Q: What is the target, and where does the binder sit?

A: It is an anti-sigma factor antagonist from Eubacteriales, possibly just one domain of it. The site is mostly helical, and a 74-residue minibinder lies against it using its first and third helices. Structures and outcomes alike are computed, with no lab measurement behind them.

Q: Here is the target: MNILKVKDKDCMTIALEGRLDTVTAPEMVETVKELDCKELVVDLEKLEYISSAGLRALLVCKKAADQCGASFCVKNPTQPVFEVMRMSGFDKVLTIQRD

And the starting binder, our first reference: MSPREAERARREIAARNQELGDRMQREPRSPETARGIAASIARGRRLVRDAPMPQEMAEIMRVLLDYFEDVLNQ

Co-folded model of the target and the binder:
Amino acid sequence: MNILKVKDKDCMTIALEGRLDTVTAPEMVETVKELDCKELVVDLEKLEYISSAGLRALLVCKKAADQCGASFCVKNPTQPVFEVMRMSGFDKVLTIQRD
Amino acid sequence: MSPREAERARREIAARNQELGDRMQREPRSPETARGIAASIARGRRLVRDAPMPQEMAEIMRVLLDYFEDVLNQ
């Protein structure tokens, strides 16, 4: 899994490529350990797969943003990842932006 | 259980998870509302346990319920 962090002013973008699962989730969680921003964006455009452990990691990122007063959103999940979120109800808990 | 029954159960539980998230944002904090939300989380866990859905989807729904419980106990 590849993780790219880009900070522009007060906006932190974390872009993921590949799979977010039990093996890779700890690396994602580490990226938000010392979060200091006003906006956190998790870009899923290149994420091909997400497991329950991956979704838990997204919620950890959301909690980290809440704790530092930052807004949180997930951008452009791929169709299979988005369907998992819709089918489980995650789409009402996470702010998702598409297109 | 048939694929139709499994899909109906999945839709019902997903809708409950969505409503629970909305309720936690909408309702003021008090011991009474916290107890009501906790009871709803417990009911959701029983529904996920008993519903005929794929194990991975059940795990995902449990992740949401775990999250709601964590938020409630902050």

Could Ile60Val/Met61Phe boost affinity?

A: No, predicted binding falls. Binder Ile60 touches target Ser52, Leu55, Ser88 and Phe90; the shorter valine loses Ser88, while Phe61 meets Ser88 as methionine did. Binder Arg10 and Gln18 also lose hydrogen bonds, suggesting a disturbed fit.

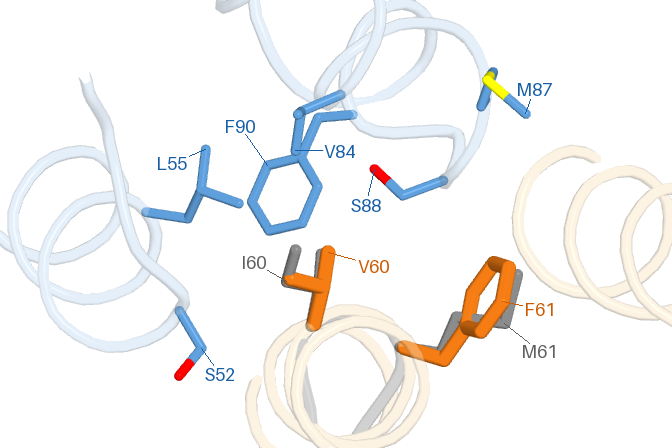
Ile60Val/Met61Phe near target Ser52, Leu55, Ser88 and Phe90, with old side chains gray, new ones orange and target residues blue. Here and below, any dashes link polar atoms that lie close in one sampled model; a bond that most other predictions lack is treated as absent in the text.

Q: Does Arg10Tyr/Phe68Leu strengthen binding?

A: No, it is predicted to weaken. In the first helix, Arg10 rests on target Met87 and hydrogen-bonds to its backbone; tyrosine does neither. In the third, Leu68 only grazes target Val93, which phenylalanine covered. Either loss could matter.

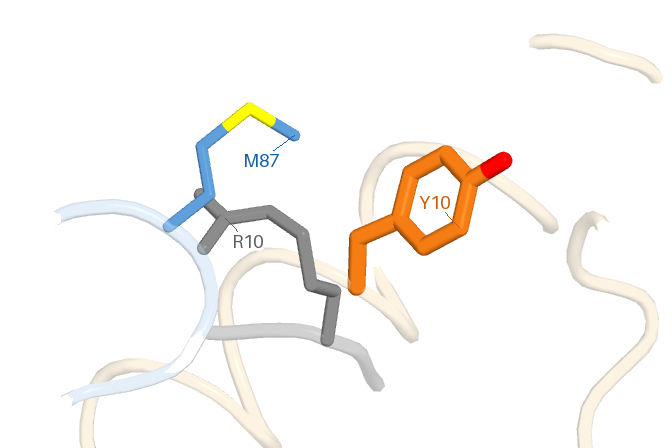
Arg10Tyr beside target Met87.

Q: How would you describe the impact of Arg10Lys/Glu56Asp?

A: Strongly negative, most likely. Lysine keeps the charge but loses the hydrogen bond to target Met87, perhaps lacking arginine's reach. Asp56 also gives up glutamate's faint contact with target Tyr49 and Ser51.

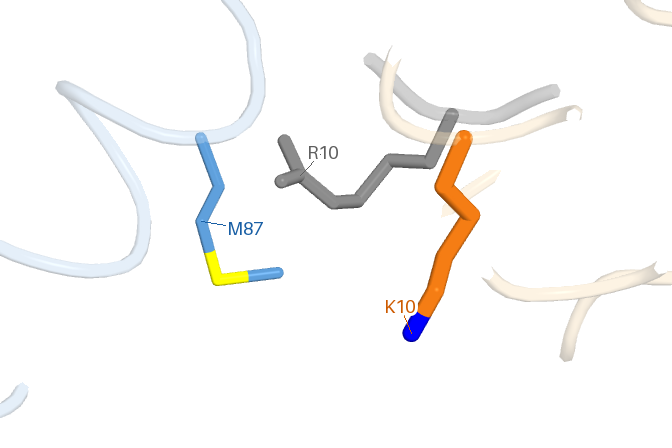
Arg10Lys beside target Met87.

Q: Quick check on Asn17Leu/Gly36Asp: gain, loss or wash?

A: A predicted gain, and this candidate becomes the reference. Leu17 brushes target Ser88 just as asparagine did, and position 36, in the second helix, has no steady target contact. The contacts don't explain it, though both new residues generally suit helices better.

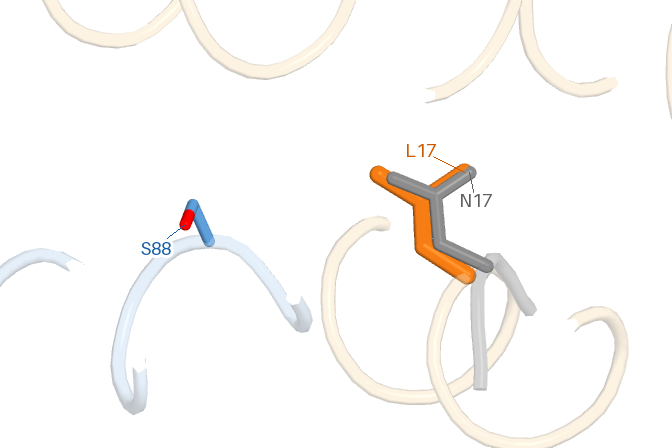
Asn17Leu beside target Ser88.

Q: Assume Glu59Asp/Phe68Tyr is introduced. Is binding predicted to drop?

A: No, it is predicted to stay level, so the reference stands. Either acid at 59 only skims target Ser52, and tyrosine preserves the aromatic contact with target Val93. Binder Asp70 loses a salt bridge to target Lys63, apparently at little cost.

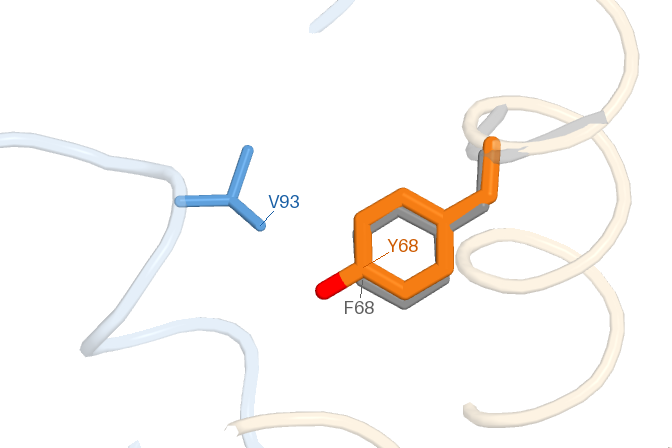
Phe68Tyr beside target Val93.

Q: Should I worry about Ala14Asp/Met57Leu?

A: Yes, binding is predicted to worsen. Leu57 keeps methionine's contacts with target Met87 and Ser88, but Asp14 loses alanine's light touch on target residues 87 to 89. Binder Arg10 also leaves Met87. A charge may fit poorly at 14, though neither mutation is isolated.

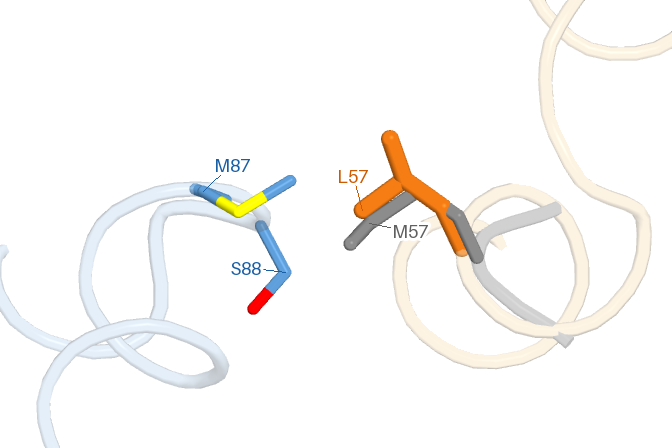
Met57Leu beside target Met87 and Ser88.

Q: Could Met57Glu/Tyr67Phe raise affinity?

A: No, it likely cuts binding sharply. Glu57 abandons target Met87 and Ser88, plausibly because a carboxylate prefers water to the spot methionine filled. Phe67 retains target Leu59 and Val93 but loses Lys63.

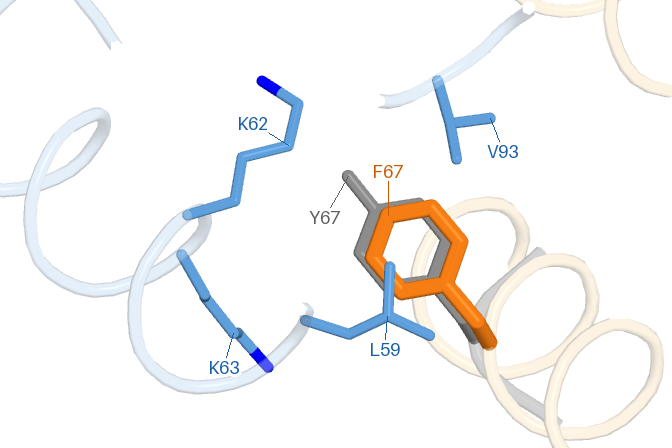
Tyr67Phe among target Leu59, Lys62, Lys63 and Val93.

Q: Does Leu64Ala/Asp66Tyr tighten binding?

A: No, modelled binding gets much weaker. Leu64 lies against target Gly89, Phe90 and Val93; alanine touches Ser88 and Phe90, probably leaving this hydrophobic patch underfilled. Tyr66 loses aspartate's salt bridge to target Arg56, and the first helix's contacts rearrange.

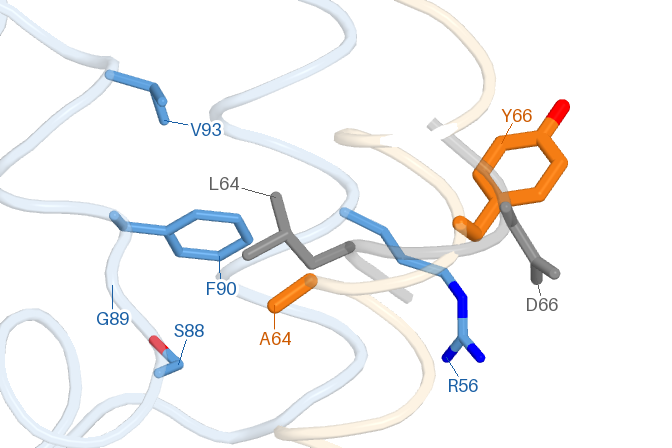
Leu64Ala/Asp66Tyr near target Arg56, Ser88, Gly89, Phe90 and Val93.

Q: What is the impact of Val63Ala/Leu64Phe?

A: Very negative, by the prediction. Ala63 keeps target Arg56 but loses valine's contacts with Ser52 and Phe90. Phe64 reaches target Leu59 instead of Gly89, while binder Ile60 comes off Phe90. Shape seems to matter here as well as hydrophobicity.

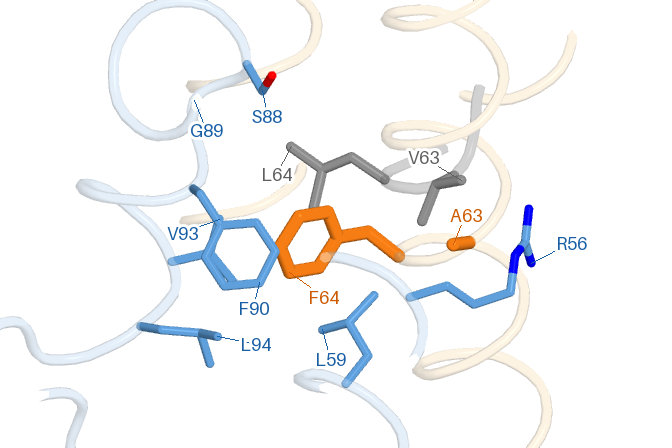
Val63Ala/Leu64Phe near target Arg56, Leu59, Phe90 and Val93.

Q: Asp66Asn/Asp70Glu: gain, loss or wash?

A: A predicted wash, and neither is kept. Neutral Asn66 forfeits the salt bridge to target Arg56, while Glu70 maintains the one to target Lys63. The Arg56 bridge looks dispensable, which points toward Leu64Ala in the earlier drop, though tyrosine at 66 may have its own cost.

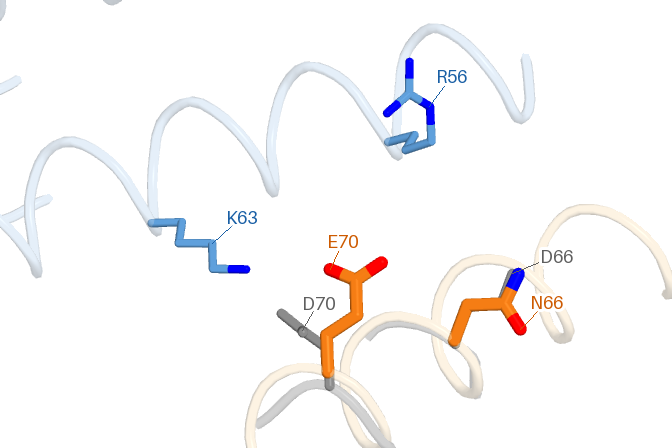
Asp66Asn/Asp70Glu beside target Arg56 and Lys63.

Q: With Gly21Leu/Tyr67Trp, is binding expected to drop?

A: No, it is expected to hold level, leaving the reference unchanged. Leu21 rests on target Lys92 and Val93, which glycine hardly reached. Trp67 keeps target Leu59 and Val93 and trades Lys63 for Lys62. Binder Phe68 loses Val93 and Asp70 its salt bridge, so gains and losses may cancel.

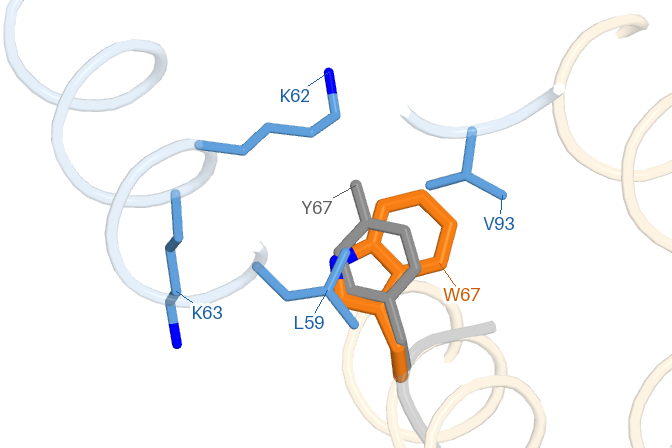
Tyr67Trp among target Leu59, Lys62, Lys63 and Val93.

Q: Should I worry about Ser30Asp/Ala51Gly?

A: No, it is predicted to enhance binding and becomes the reference. Both positions are in binder loops, without steady target contact before or after. Yet binder Glu7 gains a salt bridge to target Arg86 and contact with Met87, and binder Arg11 hydrogen-bonds to Arg86's backbone. Binder Gln18 loses its bond to target Asp91. The loops may let the first helix settle differently.

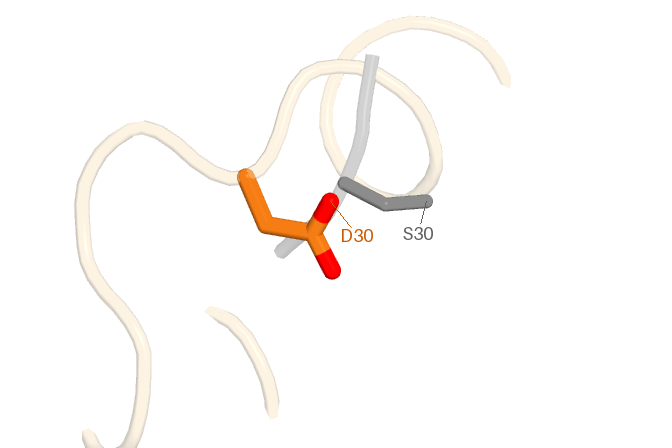
Ser30Asp, with no target residue close enough to draw.

Q: Could Glu7Ala/Ala15Glu improve affinity?

A: No, a large loss is predicted. Ala7 loses glutamate's hold on target Arg86 and Met87, and Glu15 leaves target Lys92, which alanine touched, despite their opposite charges. Binder Arg10 and Arg11 lose backbone hydrogen bonds, and Arg11 its salt bridge to target Asp91, suggesting these links depend on one another.

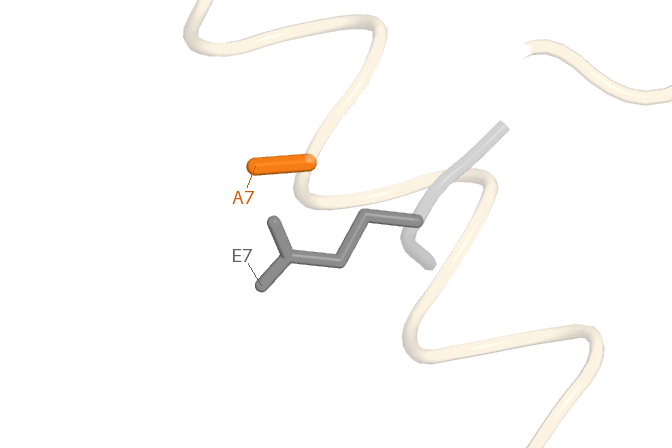
Glu7Ala, with the old binder laid onto the new pose and no target residue close enough to draw.

Q: Does Arg29Lys/Gln55Glu strengthen binding?

A: No, predicted binding stays about the same, and so does the reference. Neither loop position 29 nor third-helix position 55 steadily touches the target, before or after.

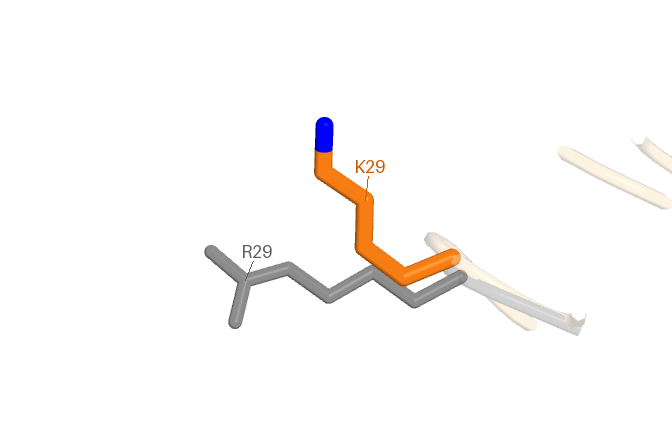
Arg29Lys, with no target residue close enough to draw.

Q: How would you describe the effect of Glu7Gly/Arg10His?

A: Negative, most likely. Gly7 has no side chain to pair with target Arg86 or touch Met87, and may loosen the helix. His10 hydrogen-bonds to the backbone of target Ser88 instead of Met87, which apparently does not compensate.

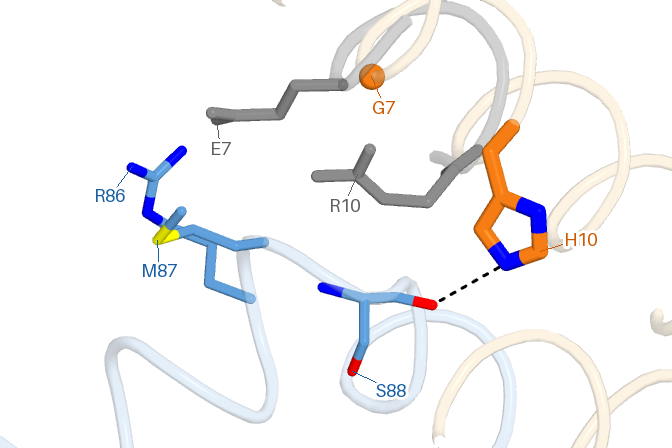
Glu7Gly/Arg10His near target Arg86, Met87 and Ser88.

Q: Gain, loss or wash for Asp50Glu/Met61Phe?

A: A large predicted loss. Position 50, in the second helix, stays clear of the target. Phe61 presses on target Ser88, which methionine now only grazes, while binder Glu7 and Arg11 lose their bonds to target Arg86. Both candidates with Phe61 fare worse, hinting that its bulk disturbs the fit, though it never appears alone.

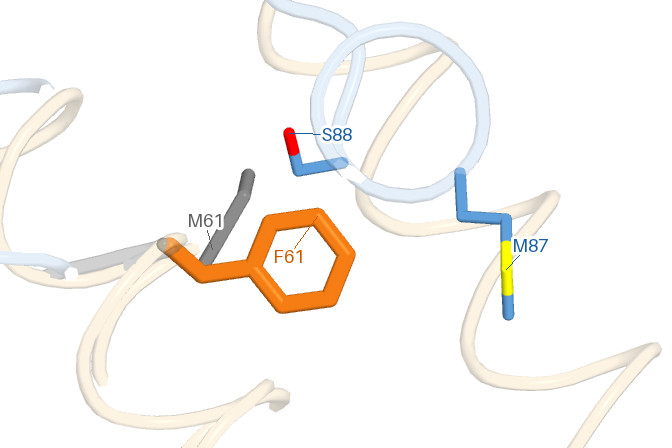
Met61Phe beside target Met87 and Ser88.

Q: Which design comes out best?

A: The one carrying Asn17Leu/Ser30Asp/Gly36Asp/Ala51Gly. It is predicted to bind far better than the start, with a confidently modelled interface, although its mutations seem to act indirectly.

Its sequence is: MSPREAERARREIAARLQELGDRMQREPRDPETARDIAASIARGRRLVRDGPMPQEMAEIMRVLLDYFEDVLNQ

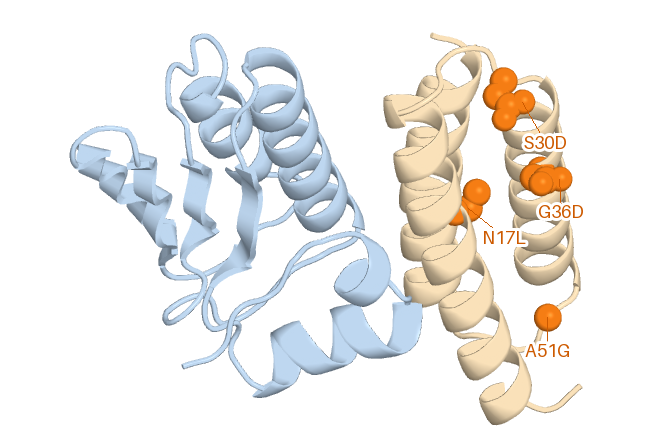
The final complex, with the target pale blue, the binder pale orange and side chains that differ from the start as orange spheres.

Q: So what does this target want from a binder?

A: The predictions favor a fitted hydrophobic face on the third helix: Met57 against target Met87 and Ser88, branched Ile60, Val63 and Leu64 across the surface spanning target Ser52, Leu55, Phe90 and Val93, and aromatics at 67 and 68 over target Leu59 and Val93.

On the first helix, they favor acidic Glu7 opposite target Arg86, long, hydrogen-bonding Arg10 and Arg11 reaching the target backbone and Asp91, and small alanines at 14 and 15. Salt bridges from binder 66 and 70 look optional.

Since the mutations come in pairs, individual blame is inferred. Still, the predictions argue against replacing Glu7 or Arg10, putting acids at 14, 15 or 57, shrinking 60, 63 or 64, and placing phenylalanine at 61 or 64.